The target is the translation elongation factor IF5A C-terminal domain-containing protein from Tylenchina.

Target sequence: MDVPVVKRKEYQLLSINDDSYVSLMDLDTCETKDDLKLPEGQLGDEIKQAFEKDESSISLAVVAACGEEAILGWKTMTK

Starting nanobody, numbered sequentially rather than by an antibody scheme: EVQLQASGGGLVQPGGSLRLSCAASGITSHIYSTSWYRQAPGKQREVVATIYSHGATRYQDSVEGRFTISRDMAKNTVYLQMNSLKPEDTAVYFCNARRYKYGLQDYWGQGTQVTVSS

Co-folded model of the target and the binder:
Amino acid sequence: MDVPVVKRKEYQLLSINDDSYVSLMDLDTCETKDDLKLPEGQLGDEIKQAFEKDESSISLAVVAACGEEAILGWKTMTK
Amino acid sequence: EVQLQASGGGLVQPGGSLRLSCAASGITSHIYSTSWYRQAPGKQREVVATIYSHGATRYQDSVEGRFTISRDMAKNTVYLQMNSLKPEDTAVYFCNARRYKYGLQDYWGQGTQVTVSS
Repeated sequence: MDVPVVKRKEYQLLSINDDSYVSLMDLDTCETKDDLKLPEGQLGDEIKQAFEKDESSISLAVVAACGEEAILGWKTMTK
Repeated sequence: EVQLQASGGGLVQPGGSLRLSCAASGITSHIYSTSWYRQAPGKQREVVATIYSHGATRYQDSVEGRFTISRDMAKNTVYLQMNSLKPEDTAVYFCNARRYKYGLQDYWGQGTQVTVSS
């Protein structure tokens, strides 16, 4: 049985703001998105640690399904 | 603070070429876009070309196909190659860098004059 439609997009992490909200840039449209929180636990800690390196650019994998969005992964962006 | 130094302007004949340079120094991490703007006397400043941190580029319709924005990461420098120049390209050109932290932060270089005339 196939699952419902799941949409996955990559965003560049621009900043980690107060209350752990993040500012993201859509890599296709170049528009900003500010409505998601950093995930709790190990994934969020990894993202924060990676982002705080001065020379690192990272992207976040955001998955949308059933009216919900979540950050589920990250990677270093190649230049 | 990000410091931007723009250079490369000059006087050229129609059909000629120039390359503008925008060298960035200071705190250059997390710059999410660099853009070239231009302003002719009595006109509003307008965006000409943008390069984003992930490499995407955007151009004003009137320059697409003639101008190319590019980046040298090792030198922290963004270039605008301007080919097939026309008198209507005459303006002061400014570079702009956008860094995102607790909101958008704009940094501007000093302008460089481009004059296209016979």

All structures and binding outcomes here are computed predictions, with no affinity measurements behind them.

## Design 1

The predicted effect of tyrosine in place of both His30 and Ser53 is detrimental to binding. In the starting nanobody, His30 of CDR1 rests against the target's Phe51, and Ser53 of CDR2 hydrogen bonds to the target's Gln12. The variant has no reliable binding pose, so I can't say which substitution is responsible.

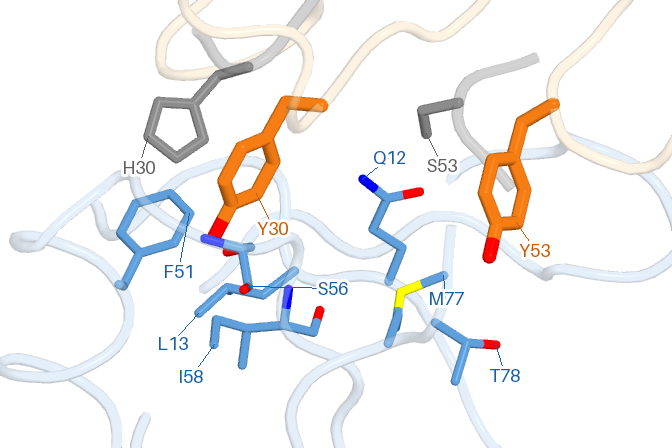
Tyrosines in place of His30 and Ser53 near the target's Gln12 and Phe51, with old side chains gray, new ones orange and target residues blue. In every panel, a dashed line is a polar contact in that particular model; the text goes by what most predictions agree on, which may be fewer bonds.

## Design 2

With aspartate in place of Tyr32 and histidine in place of Lys101, binding is expected to decrease relative to the parent sequence, still the starting nanobody. Tyr32 in CDR1 lies against the target's hydrophobic Leu14 and Met25, while Lys101 in CDR3 only grazes the target's Ser15. Again no dependable pose emerges to tell the two substitutions apart.

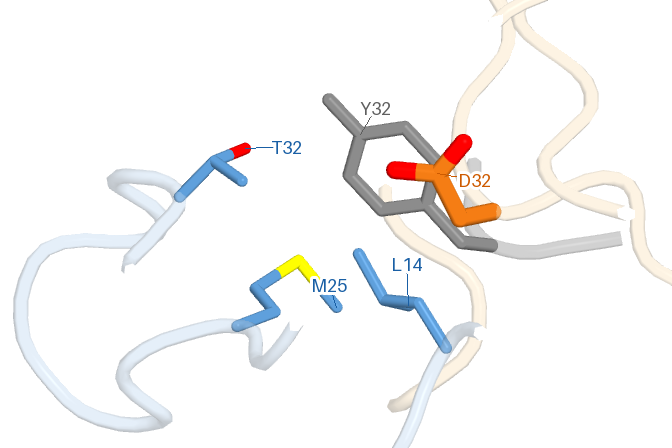
Aspartate in place of Tyr32, with the target's Leu14, Met25 and Thr32.

## Design 3

With lysine in place of Arg58 and histidine in place of Lys101, the modelled association seems to hold. Arg58 in CDR2 hydrogen bonds to the backbone of the target's Asp28. Lysine instead bonds to the backbone of neighboring Thr29 and leans on the target's Cys30, which looks like an even trade. His101 makes no lasting contact, but the lysine there was making very little. The parent sequence stays.

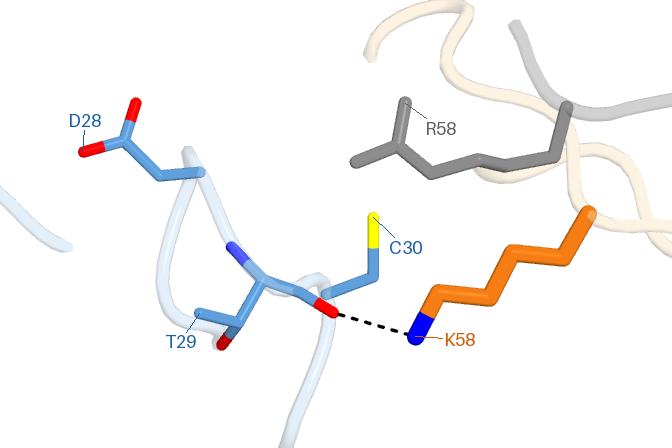
Lysine in place of Arg58, with the target's Asp28, Thr29 and Cys30.

## Design 4

For this binder, aspartate in place of Tyr32, on its own, is predicted to help binding greatly. Aspartate keeps the contact with the target's Leu14 but not Met25. Elsewhere, the binder's Lys101 gains a hydrogen bond to the backbone of the target's Phe51, His30 leaves Phe51 for the target's Asp54, and framework Met73 loses the target's Lys79.

These contacts don't obviously explain so large a gain, though removing the ring may let the loops settle differently. The comparison with design 2 does show that His101 is costly alongside Asp32. This becomes the parent sequence.

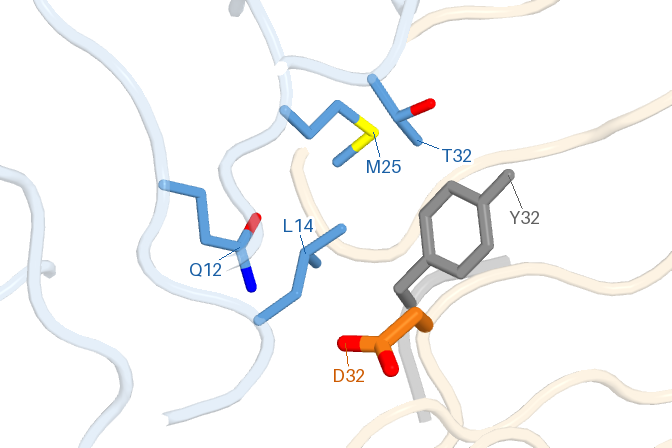
Aspartate in place of Tyr32, with the target's Gln12, Leu14, Met25 and Thr32.

## Design 5

The computed effect of tyrosine in place of His54 and glycine in place of Tyr100 is strongly detrimental. His54 in CDR2 sits against the target's Met25 and Leu27 and hydrogen bonds to the Leu27 backbone. Tyr100 in CDR3 covers the target's Leu14 and Thr32. The variant finds no convincing pose. Glycine removes a whole packing surface and tyrosine may not reproduce histidine's bonding geometry, so either could be the cause.

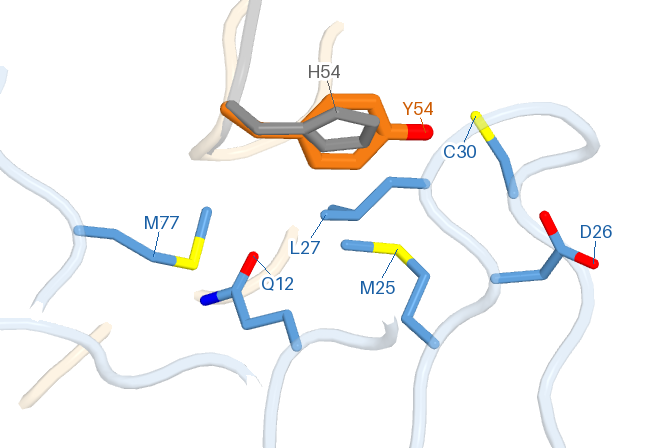
Tyrosine in place of His54, laid onto the parent sequence's pose, with the target's Met25, Asp26 and Leu27.

## Design 6

Once tyrosine is in place of His30 and histidine in place of Arg58, binding is expected to stay level with the parent sequence. Tyr30 touches and hydrogen bonds to the target's Asp54 just as histidine does, which suits two rings that can both donate a hydrogen bond. The shorter His58 loses the bond to the target's Asp28 backbone, while the binder's Lys101 gains a main-chain bond with the target's Leu14. These changes may offset each other, and neither substitution is kept.

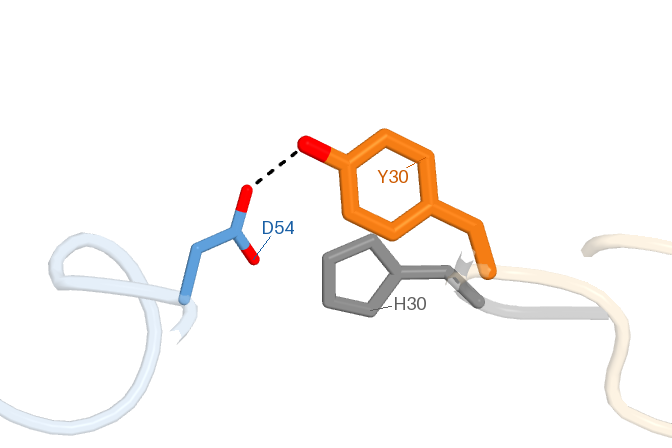
Tyrosine in place of His30, with the target's Asp54.

## Design 7

With glutamate in place of Asp32 and phenylalanine in place of Tyr100, the predicted association deteriorates sharply. Both look conservative, adding a methylene and removing a hydroxyl, yet no reliable pose remains. Both original residues touch the target's Leu14, so I suspect this patch is sensitive to small changes, though either substitution could be responsible.

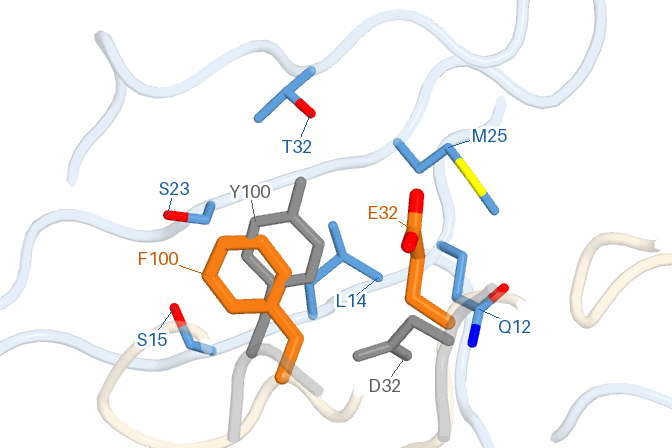
Glutamate in place of Asp32 and phenylalanine in place of Tyr100, with the target's Gln12, Leu14 and Thr32.

## Design 8

For this binder, tyrosine in place of His30 with isoleucine in place of Ser53 helps predicted binding. Tyr30 again preserves the interaction with the target's Asp54. Ile53 cannot make serine's hydrogen bond to the target's Gln12, and only brushes that residue and the target's Ser57. The binder's Asp32 takes over the Gln12 bond, while His54 slips off the target's Met25.

A carboxylate is a good acceptor for a glutamine amide, so the handover may be useful, but neither substitution is tested alone. Both go into the parent sequence.

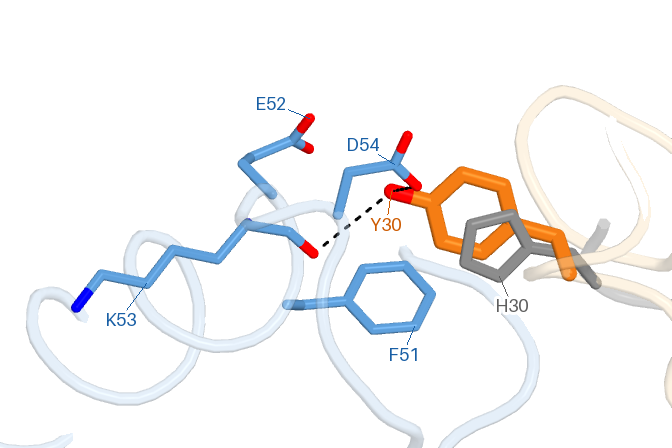
Tyrosine in place of His30, with the target's Phe51, Glu52, Lys53 and Asp54.

## Design 9

The modelled effect of tyrosine in place of Ile53 and lysine in place of Arg58 is favorable. Where isoleucine hardly reaches the target, Tyr53 lies against its Gln12, Ser57 and Met77. A broad ring with a polar tip plausibly suits that mixed surface. Lys58 repeats its move from the target's Asp28 to Thr29 and Cys30. Both substitutions are carried forward.

The parent sequence now contains both tyrosines from design 1, so their value apparently depends on the surrounding residues, perhaps especially Asp32.

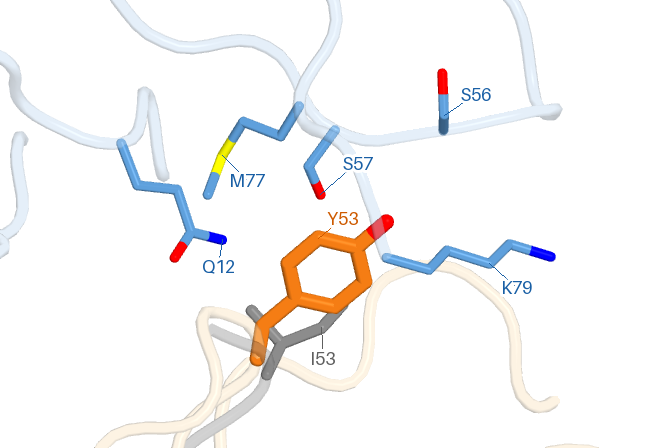
Tyrosine in place of Ile53, with the target's Gln12, Ser57 and Met77.

## Design 10

With lysine in place of Arg98 and histidine in place of Lys101, binding is expected to fall far below that of the parent sequence. Position 98 in CDR3 has no steady target contact either way. Lys101, however, now hydrogen bonds to the backbones of the target's Leu14 and Phe51, and also lies against Phe51. His101 touches the target's Phe51 and Asp54 but makes neither bond.

The binder's Asp32, Tyr53 and Tyr100 also lose packing against the target's Leu14, Gln12 and Thr32, respectively. New contacts from the binder's Ser29 and Tyr30 to the target loop around Asp54 and Ser57 apparently don't compensate.

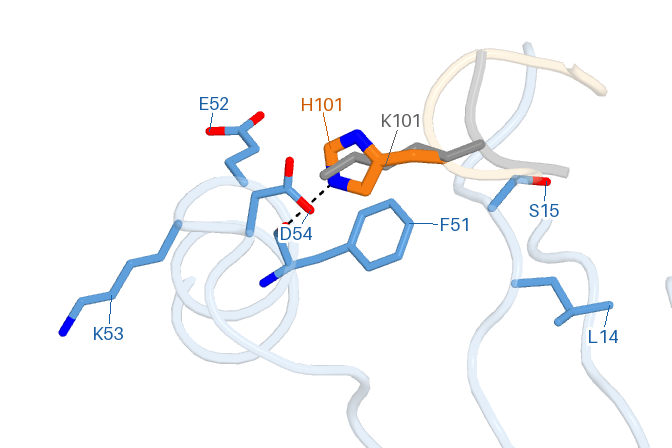
Histidine in place of Lys101, with the target's Leu14, Phe51 and Asp54.

## Design 11

With alanine in place of Ser33 and histidine in place of Lys101, the computed association deteriorates severely. Ser33 in CDR1 makes no consistent target contact, whereas Lys101 links the target's Leu14 and Phe51. No trustworthy pose is found. Position 101 is the natural suspect, although serine could also be supporting its own loop.

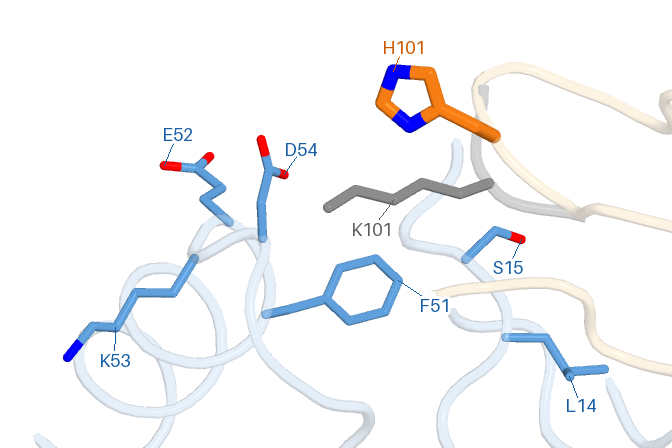
Histidine in place of Lys101, laid onto the parent sequence's pose, with the target's Leu14, Ser15 and Phe51.

## Design 12

For this binder, arginine in place of Tyr30 with phenylalanine in place of Tyr100 is predicted to hinder binding greatly. You might expect arginine to pair with the target's Asp54, tyrosine's partner. Instead it bonds to the target's Leu14 backbone and lies against its Phe51 and Ser57. Phe100 keeps the target's Leu14 but loses Thr32.

The binder's Ser29 picks up the Asp54 bond, and Lys101 gains contact with the target's Glu52. The new contacts don't explain the drop, though losing the Tyr100 hydroxyl, as in design 7, may contribute.

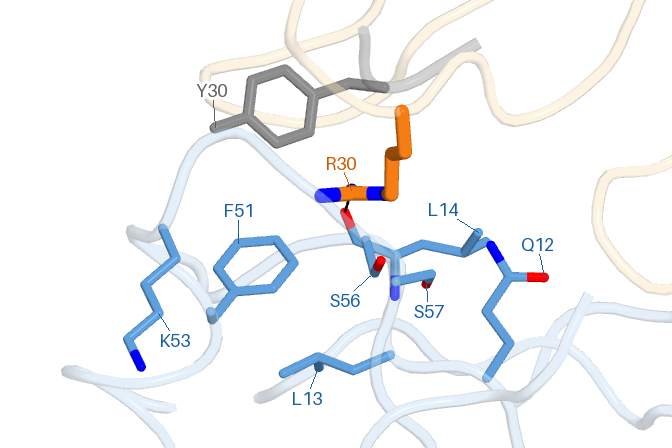
Arginine in place of Tyr30, with the target's Leu14, Phe51 and Ser57.

## Design 13

The predicted effect of histidine in place of Lys101, with nothing else changed, is strongly detrimental. Lysine's contacts with the target's Leu14 and Phe51 give way to a complex with no settled pose. This substitution is therefore enough to account for designs 10 and 11. Histidine has the same main-chain atoms as lysine, so losing the main-chain bond to Leu14 in design 10 suggests that the side chain influences how CDR3 sits.

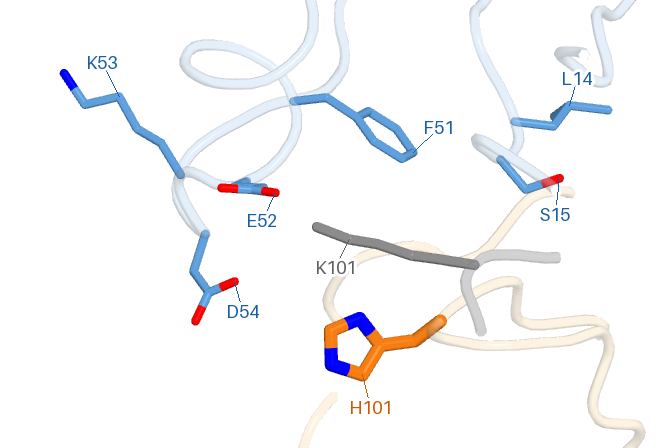
Histidine in place of Lys101 alone, laid onto the parent sequence's pose, with the target's Leu14, Phe51 and Asp54.

## Design 14

Once phenylalanine is in place of Tyr100 and tryptophan in place of Lys101, binding is expected to decrease steeply relative to the parent sequence. This alters both CDR3 residues that meet the target's Leu14, and no credible pose results. A rigid indole may fit poorly where flexible lysine lies, but Phe100 is also present in two other designs that fare badly.

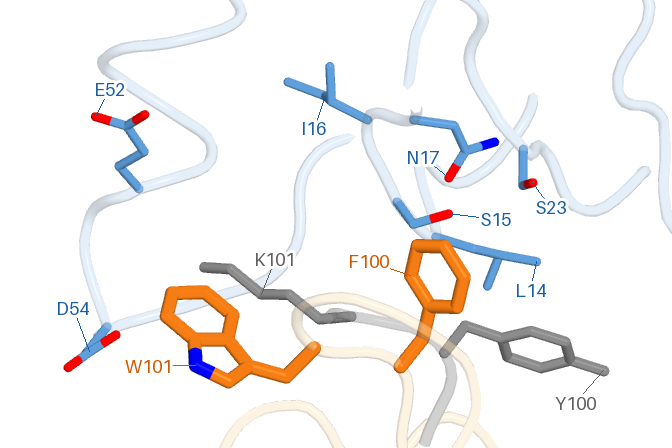
Phenylalanine in place of Tyr100 and tryptophan in place of Lys101, laid onto the parent sequence's pose, with the target's Leu14, Ser15 and Glu52.

## Design 15

With alanine in place of Tyr52 and arginine in place of Ala56, both in CDR2, the modelled association deteriorates greatly. Tyr52 covers the target's Met25 and Cys30, which alanine can scarcely reach. Ala56 only skims Cys30, whereas Arg56 presses against it and forms a salt bridge and a backbone hydrogen bond with the target's Asp28. The binder's Lys58 loses its bond to the target's Thr29.

My reading is that an exposed salt bridge can't repay the loss of aromatic packing on two sulfur-containing side chains, though the substitutions aren't separated.

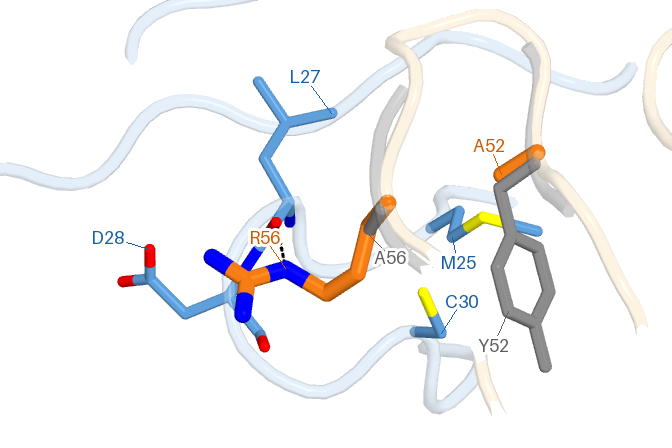
Alanine in place of Tyr52 and arginine in place of Ala56, with the target's Met25, Asp28 and Cys30.

## Design 16

For this binder, histidine in place of Lys101 together with proline in place of Leu104 is predicted to help binding. His101 gives up lysine's main-chain bond to the target's Leu14, but keeps the packing and backbone bond at the target's Phe51 and adds contact with Asp54. The binder's Ser29 also grips the target's Asp54, bonding to side chain and backbone. Meanwhile, the binder's Asp32 loses the target's Leu14, and Tyr100 loses the target's Thr32.

Neither leucine nor proline at 104 contacts the target steadily, yet proline is the only difference from design 13. It probably restricts CDR3 to a shape that accommodates histidine. Both substitutions are kept.

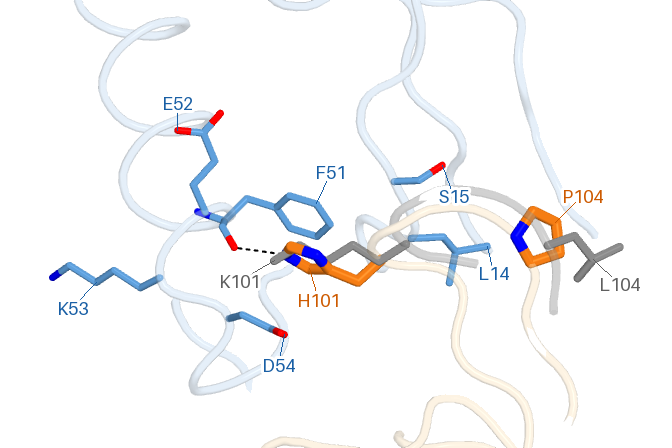
Histidine in place of Lys101 and proline in place of Leu104, with the target's Leu14, Phe51 and Asp54.

## What the predictions favor

Design 16 is the best overall, with a confidently modelled interface and far better predicted binding than the starting nanobody. It carries Tyr30, Asp32, Tyr53, Lys58, His101 and Pro104.

Final sequence: EVQLQASGGGLVQPGGSLRLSCAASGITSYIDSTSWYRQAPGKQREVVATIYYHGATKYQDSVEGRFTISRDMAKNTVYLQMNSLKPEDTAVYFCNARRYHYGPQDYWGQGTQVTVSS

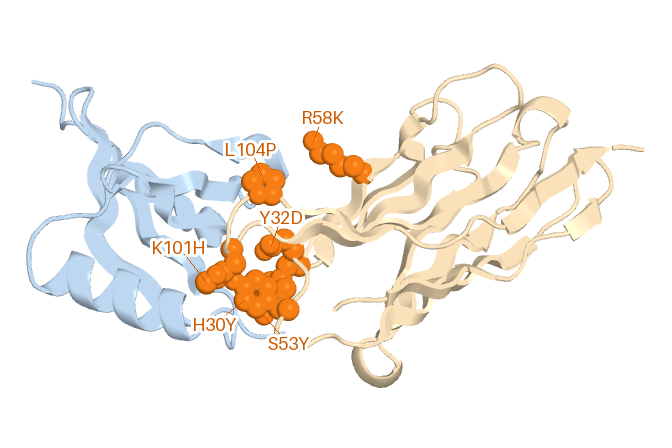
The final complex, with the target pale blue, the binder pale orange and side chains that differ from the start as orange spheres.

On the target's hydrophobic patches, the predictions favor aromatic residues: binder Tyr52 on Met25 and Cys30, Tyr100 on Leu14, and Tyr53 across Ser57, Met77 and Lys79, where it also bonds to the Lys79 backbone. Position 32 is the exception. A short aspartate, which ends up bonded to the target's Gln12, gives the clearest single gain.

Hydrogen bond donors suit the target's exposed backbone, with binder His54 at Leu27, Lys58 at Thr29 and His101 at Phe51. The target's Asp54 takes polar and positive partners, namely hydrogen bonds from binder Ser29 and a salt bridge from Arg99. Nearby, binder Tyr30 rests on the target's Ser56 and Ser57.

On the binder, avoid shrinking Tyr52, replacing His54 or Tyr100, lengthening Asp32, or putting arginine at 30 or tryptophan at 101, bearing in mind that each was tested only in a pair. With Asp32 present, the predictions favor keeping lysine at 101 unless histidine comes with Pro104.